# Mutations in a nanobody designed against a Pseudomonas DUF1700 protein

The target is a DUF1700 domain-containing protein from Pseudomonas, possibly a single domain of it. Its site is a helical surface mixing acidic and hydrophobic side chains. All structures and binding outcomes here come from computation, not measurement.

Target sequence: MNRIEFLKELSSSLTELPAAERADIMEDFEEHFANGKVEGKTEEEISKALGKPQQIGKDLSANYHIEKAETTVSTGNI

Starting nanobody (VHH): QVQLQESGGGLVQAGGSLRLSCTVSGRTLPAYTLGWFRQAAGKGREFVAAMRWLSGRTYHTDSVKGRFTISKDSAKNTMYLQMNSLKPEDTAVYYCAHGNPGRDVRDLGIYSNWGQGTQVTVSS

The two are predicted to dock like this:
Amino acid sequence: MNRIEFLKELSSSLTELPAAERADIMEDFEEHFANGKVEGKTEEEISKALGKPQQIGKDLSANYHIEKAETTVSTGNI
Amino acid sequence: QVQLQESGGGLVQAGGSLRLSCTVSGRTLPAYTLGWFRQAAGKGREFVAAMRWLSGRTYHTDSVKGRFTISKDSAKNTMYLQMNSLKPEDTAVYYCAHGNPGRDVRDLGIYSNWGQGTQVTVSS
């Protein structure tokens, strides 16, 4: 899977997040691909090391909801 | 749950150096932010430096630029803060913090997990 395909699938798995949060996550991954290229890695090698983009997006979205729930409980619950 | 362990604090004379470590354990994701904050006695926590873990991009507050360097060892899941040319005003408890990738790494609100802190004391 090349960089464009990876990032497209990742972005489509993050639609539950606020647009600002999604954009920030996408920037971090774009920089990771750029760094791997400088190190002489192919886009396929970088993508394989990261794992499946849809699963990564699901995990990031779930983690966002867990952290948001914990924050709400600590500020609004007695 | 992410767990953070700081180490490397201590007492040092002005002009000296220390290296702080922050080791991350527990459930992590490929993309996250680690930050260094400090709190002097009687003051709030202030931003020192941060790293986006996946890309390795770094940020520093103006007062530490050129003196402090943030780095990582991916194999050890450890972020470092190399502190050179230390001044008495650098005296504080230094905290490691973990959060999702956010737009403003200086914002305390993006960090949901914190270490216990390590004391850095710089004598004149």

Numbering is sequential along each chain, without an antibody scheme. Each candidate is made from and compared with the parent, the best design so far. Mutations are always in the binder, and target residues are labelled as such.

Initially, the binder's CDR1 lies against target F29, I56, D59, L60 and N63. CDR2 meets target D28, F29, E31, H32 and N35, while CDR3 reaches target A20, D24, I25, N63 and E67.

## 1. Y32E/L54R

Swapping in Y32E/L54R is predicted to leave a far weaker binder, with no reliable pose. Y32 in CDR1 has no steady contact, whereas L54 in CDR2 packs against target D28, F29 and H32. Arginine may suit that partly aromatic patch poorly, and glutamate adds negative charge facing an acidic target.

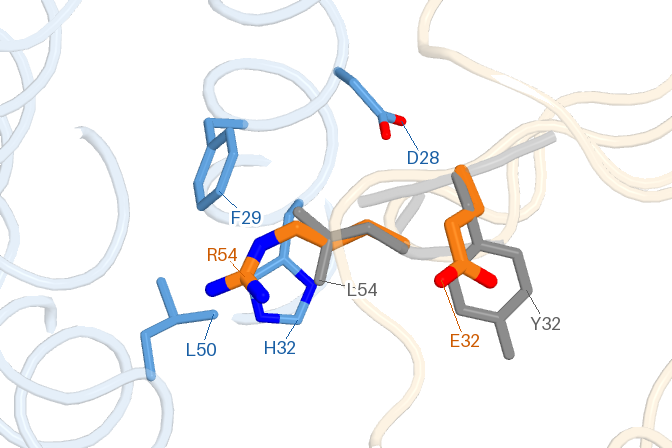
L54R and Y32E laid onto the parent's pose near target D28, F29, H32 and L50, with old side chains gray, new ones orange and target residues blue. The close-ups each come from a single predicted structure, whose polar contacts are dashed; a bond that most other predictions lack is treated as absent in the text.

## 2. P30I/S112N

For the P30I/S112N variant, predicted affinity improves. In CDR1, P30 rests on target I56, while I30 reaches target L50, a plausible partner for a branched hydrocarbon. In CDR3, N112 keeps serine's hydrogen bond and packing with target E67. The two contributions cannot be separated, and both mutations enter the parent.

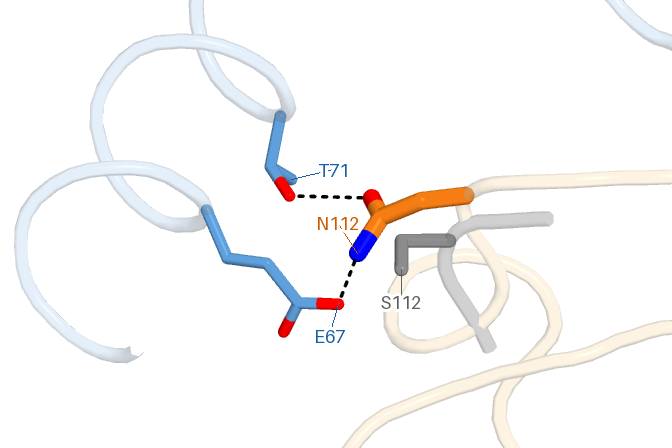
S112N beside target E67 and T71.

## 3. L29I/R52Y

Predicted affinity after L29I/R52Y is sharply reduced, and the complex cannot be modelled with confidence. In the parent, L29 in CDR1 lies against target D59, L60 and N63, and R52 in CDR2 forms a salt bridge with target D24. Isoleucine branches closer to the backbone and tyrosine lacks the charge, so either could be responsible.

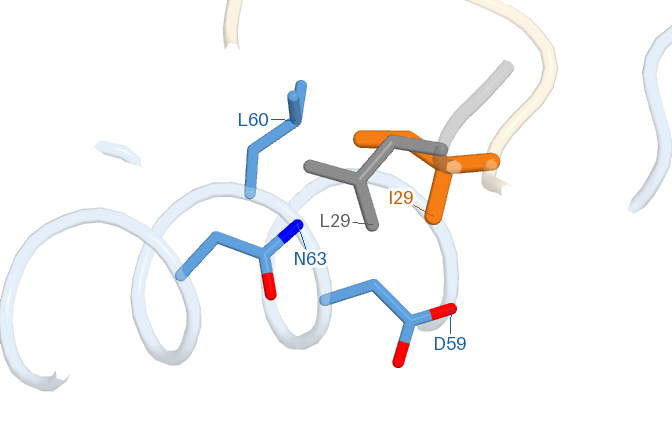
L29I beside target D59, L60 and N63.

## 4. L54Y/G102V

The binder is changed by L54Y/G102V, and severe impairment is predicted, with no dependable pose. Tyrosine may be too bulky for leucine's place against target D28, F29 and H32. The backbone of G102 in CDR3 hydrogen-bonds to target D24, a close approach that valine could obstruct.

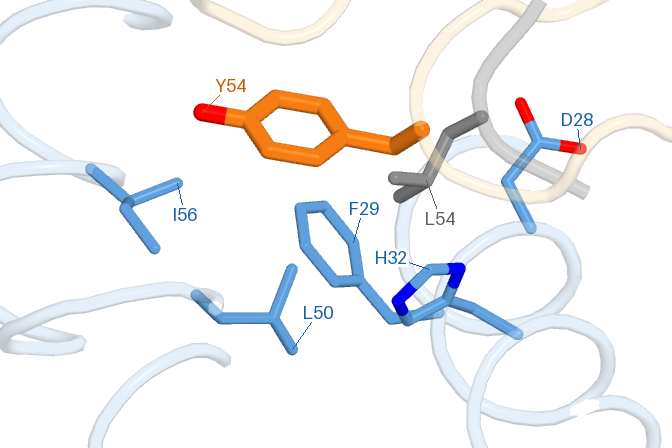
L54Y among target D28, F29, H32, L50 and I56.

## 5. R57Y/R103L

Introducing R57Y/R103L greatly decreases computed affinity and leaves the binder's placement uncertain. In the parent, R57 in CDR2 pairs with target E27 and packs on target E31, while R103 in CDR3 pairs with target E21. Neither replacement can form a salt bridge, although their separate costs are unknown.

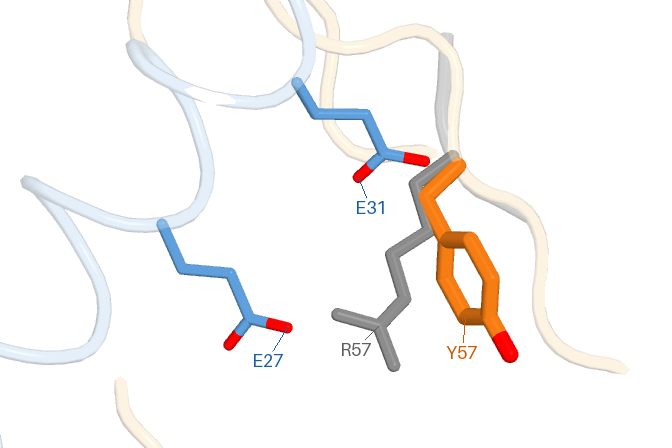
R57Y laid onto the parent's pose near target E27 and E31.

## 6. A31G/N112M

Swapping in A31G/N112M is expected to leave an about equally good binder. A31 in CDR1 packs on target F29, which glycine only grazes. M112 still lies against target E67 but loses the hydrogen bond. The pose shifts: binder L29 loses its packing, while binder R27, I30 and Y32 gain contacts with target N63, F29 and L60, respectively. These changes may cancel, and the parent is retained.

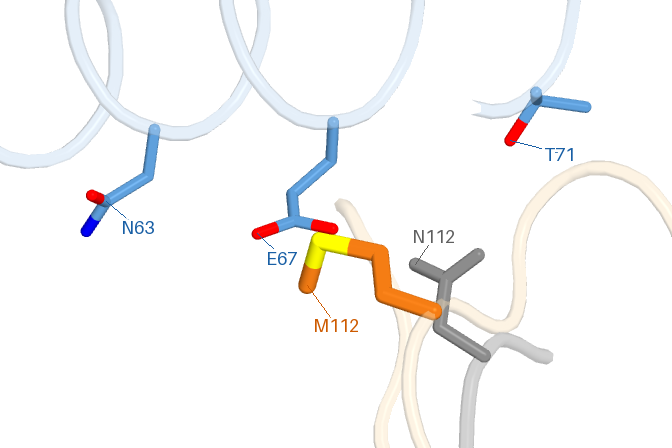
N112M near target N63, E67 and T71.

## 7. A31N/P101V/G102A

For the A31N/P101V/G102A variant, predicted affinity declines. N31 trades alanine's packing on target F29 for a hydrogen bond to target D28. In CDR3, V101 touches target I25 as proline does, and A102 loses glycine's backbone bond to target D24. Binder L54 and S55 also lose contacts with target D28, suggesting that the new bond comes at CDR2's expense.

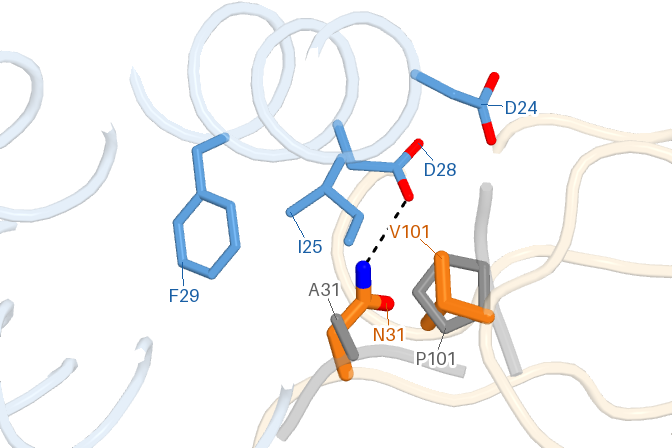
A31N and P101V near target D24, I25, D28 and F29.

## 8. P101V/G102A

Predicted affinity after P101V/G102A is improved. V101 extends proline's contact with target I25 to target D24 and D28. A102 only brushes target D24, but the backbone of binder R103 now bonds to it. Because candidate 7 differs only by A31N, that mutation accounts for its decline. P101V/G102A is carried forward.

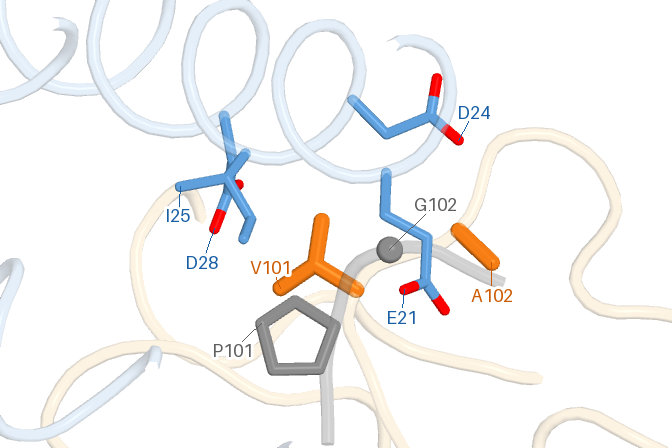
P101V and G102A near target E21, D24, I25 and D28.

## 9. Y32F/G99S/G109S

The binder is changed by Y32F/G99S/G109S, and the prediction is enhanced binding. None of the original residues has a steady target contact. In CDR3, S99 now offers its hydroxyl to target E67 and S109 grazes target T71, while F32 in CDR1 remains out of steady contact.

The pose shifts, bringing binder I30 onto target F29 and binder R52 into a salt bridge with target D28. V101 now lies against target Y64, E67 and K68. The new hydrogen bond may favor this arrangement, though no mutation is tested alone. All three join the parent.

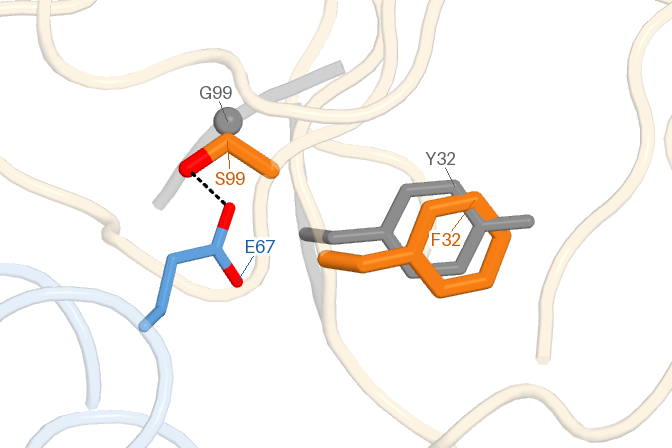
G99S and Y32F, shown with target E67.

## 10. S99G/V101P

Introducing S99G/V101P greatly decreases predicted affinity. G99 cannot make serine's hydrogen bond to target E67, and P101 returns to target I25 from valine's place against target Y64, E67 and K68. The pose moves, and binder R52 loses its salt bridge. This double reversion suggests that S99, V101 or both support the parent's arrangement.

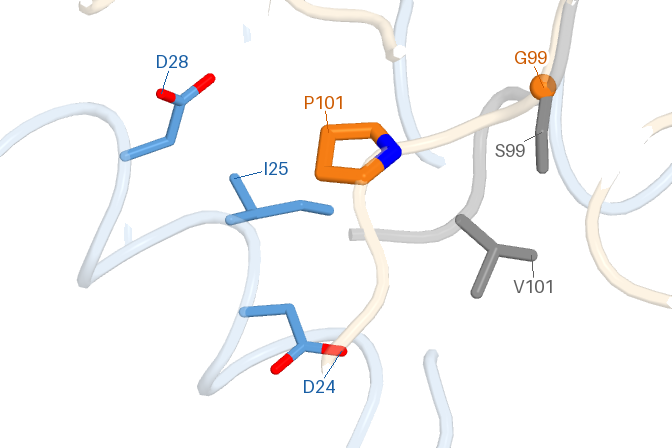
V101P and S99G near target D24, I25 and D28, with the parent laid onto the new pose.

## 11. L54K/R103Q

Swapping in L54K/R103Q is predicted to leave a much weaker binder, without a credible pose. Lysine puts a charge where leucine covers target F29 and H32. R103 packs on target A20, bonds through its backbone to target E21 and forms a salt bridge with target D24, which neutral glutamine cannot reproduce. Either change could be costly.

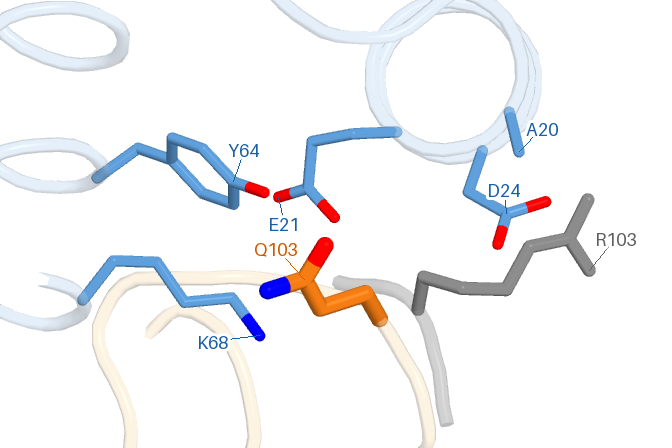
R103Q laid onto the parent's pose near target A20, E21, D24, Y64 and K68.

## 12. L54F/I110M

For the L54F/I110M variant, computed affinity declines steeply and no convincing pose emerges. I110 in CDR3 only skims target E67, K68 and T71, so suspicion falls on the more engaged position 54. Phenylalanine is hydrophobic like leucine, suggesting that size and shape also matter against target D28, F29 and H32.

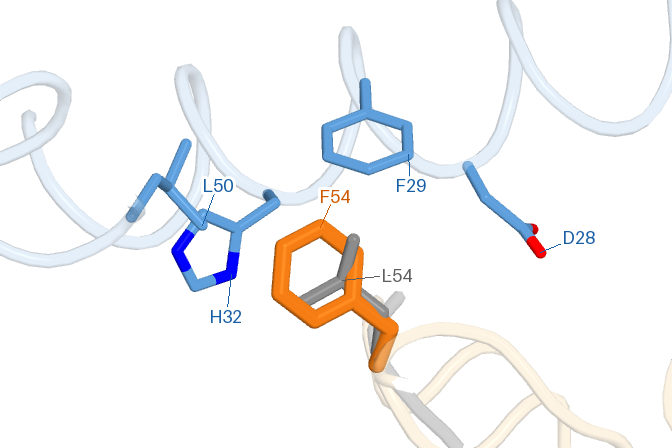
L54F among target D28, F29, H32 and L50.

## 13. L29S/L54Y/A102L

Predicted affinity after L29S/L54Y/A102L is greatly reduced, with the pose unresolved. Serine removes most of the side chain lying against target D59, L60 and N63, and tyrosine again replaces the leucine at target F29 and H32. L102 adds bulk where alanine's backbone bonds to target E21. Any of these could disrupt the fit.

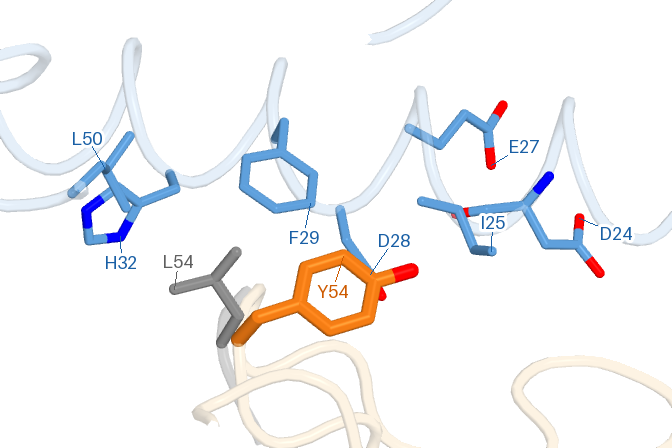
L54Y laid onto the parent's pose near target D24, I25, E27, D28, F29, H32 and L50.

## 14. S55T/R57K

The binder is changed by S55T/R57K, and impairment is predicted. S55 in CDR2 hydrogen-bonds to target D28 and E31 and, through its backbone, to target N35. T55 keeps only the packing against the two acids, perhaps because its methyl group misaligns the hydroxyl. K57 retains arginine's salt bridge with target E27 but loses the one with target E31.

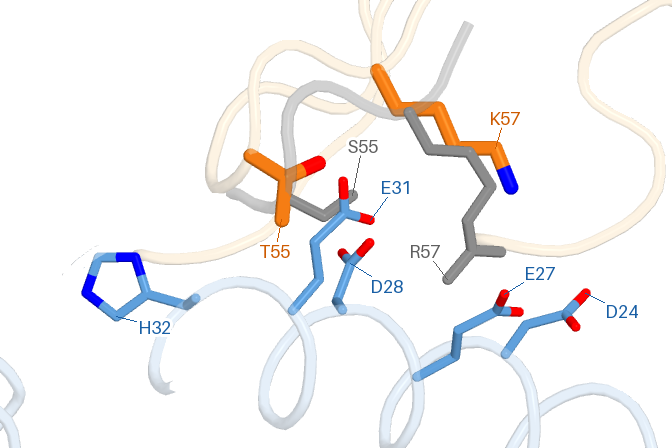
S55T and R57K near target D24, E27, D28, E31 and H32.

## 15. R52K/V101S/N112T

Introducing R52K/V101S/N112T sharply decreases modelled affinity. K52 touches target D28 without arginine's salt bridge. S101 exchanges valine's packing on target Y64, E67 and K68 for a hydrogen bond to target E21. T112 scarcely reaches target E67 and loses asparagine's bond to target E70. Binder S99 and N100 also lose bonds to target E67, suggesting that CDR3 loosens its hold on that helix.

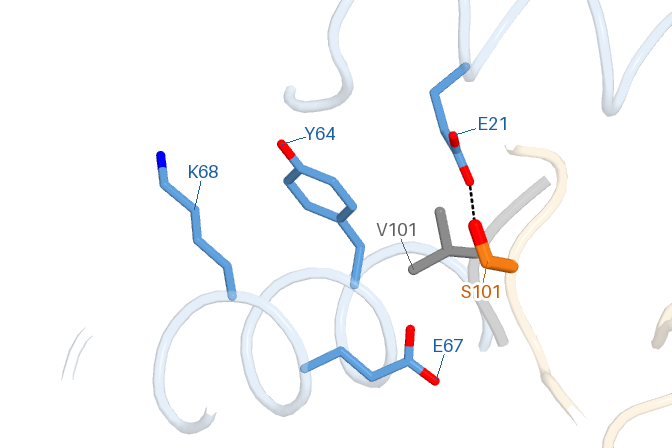
V101S near target E21, Y64, E67 and K68.

## 16. R57Y/S99R/R103K

Swapping in R57Y/S99R/R103K is expected to leave a far weaker binder. Y57 loses arginine's salt bridges with target E27 and E31. K103 contacts target D24 but forms no salt bridge, despite its charge. R99 replaces serine's hydrogen bond to target E67 with a salt bridge, yet the pose shifts and binder R52 loses its own. The added charge pair apparently does not offset these losses.

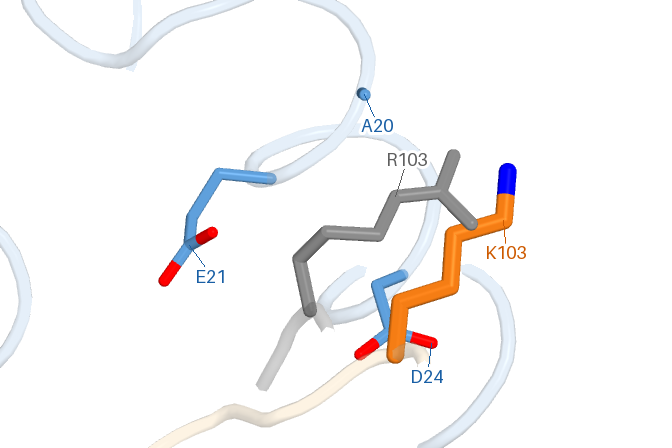
R103K beside target A20, E21 and D24.

## 17. S99Y/I110L

For the S99Y/I110L variant, predicted affinity declines markedly. Neither new side chain holds a steady contact, so serine's bond to target E67 and isoleucine's light touch nearby both disappear. Binder V101 also leaves target E67 and K68. Tyrosine's hydroxyl probably sits too far from the backbone to replace serine's.

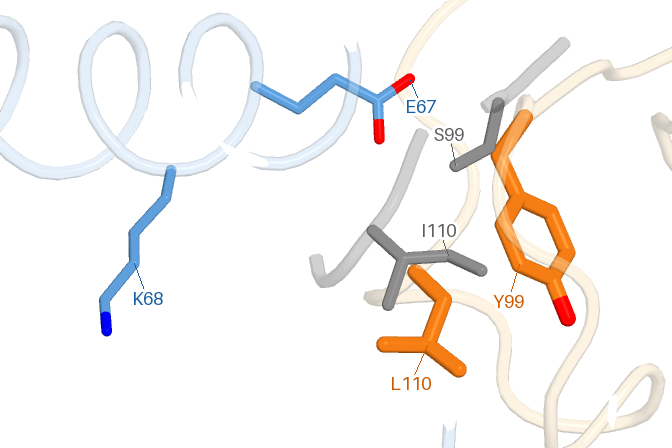
S99Y and I110L near target E67 and K68.

## 18. R57L/S109T

Predicted affinity after R57L/S109T is essentially unchanged. L57 packs against target E27 and E31 in place of arginine's salt bridges, and T109 grazes target T71 as serine does. Positive charge at position 57 therefore seems dispensable, which points to S55T as the likelier liability in candidate 14. Neither mutation is carried forward.

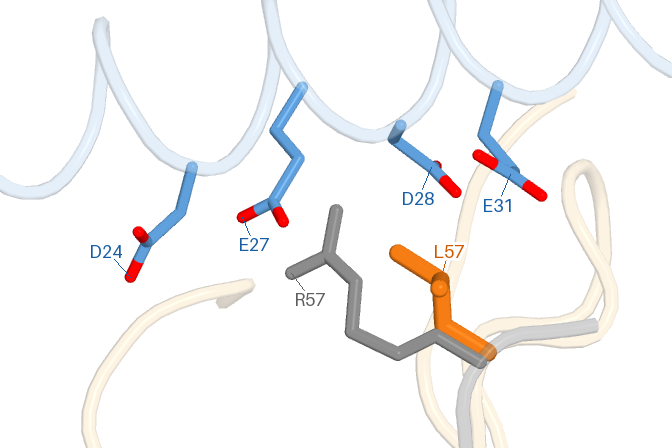
R57L near target D24, E27, D28 and E31.

## 19. I30L/Y111L

The binder is changed by I30L/Y111L, and strong impairment is predicted. L30 keeps isoleucine's contact with target F29 but trades target L50 for I56. L111 in CDR3 loses tyrosine's slight contact with target E67, and neighboring N112 lets go of target E67 and E70. Y111 may support the loop, but the contacts do not settle which mutation matters.

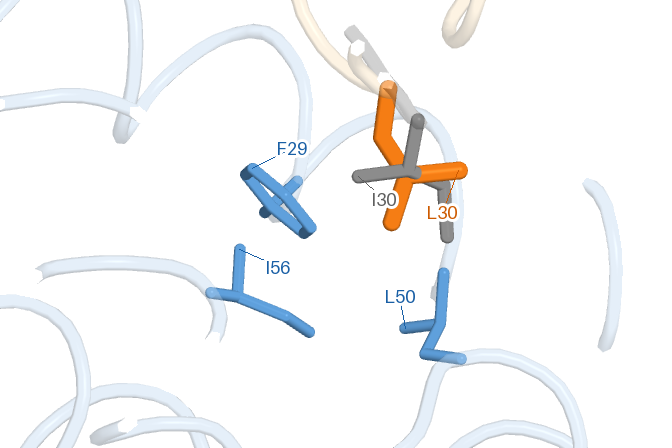
I30L among target F29, L50 and I56.

## What the predictions favor

The best design is candidate 9, which carries P30I/Y32F/G99S/P101V/G102A/G109S/S112N. It has a confidently modelled interface and is predicted to bind far better than the starting nanobody.

Final sequence: QVQLQESGGGLVQAGGSLRLSCTVSGRTLIAFTLGWFRQAAGKGREFVAAMRWLSGRTYHTDSVKGRFTISKDSAKNTMYLQMNSLKPEDTAVYYCAHSNVARDVRDLSIYNNWGQGTQVTVSS

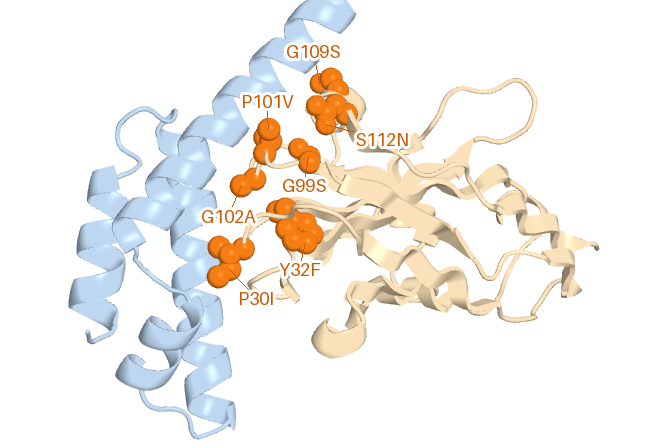
The final complex, with the target pale blue, the binder pale orange and side chains that differ from the start as orange spheres.

The predictions favor aliphatic side chains of particular shapes: binder L29 against target D59, L60 and N63; I30 against target F29 and L50; L54 against target D28, F29 and H32; and V101 against target Y64, E67 and K68. Every candidate replacing L29 or L54 loses a reliable pose, although each carries other mutations too.

At the target's acidic residues, they favor arginine at binder positions 52 and 103, paired with target D28 and D24, and small hydrogen-bonding side chains elsewhere. Binder S55 serves target D28 and E31, S99 and N100 serve target E67, and N112 serves target E70. Position 57 accommodates leucine as well as arginine.

The predictions disfavor asparagine at binder position 31, the only effect isolated by a matched pair. Less certainly, they argue against aromatic or charged residues at 54, bulk at 99 or 102, and assuming that lysine can replace arginine or threonine can replace serine.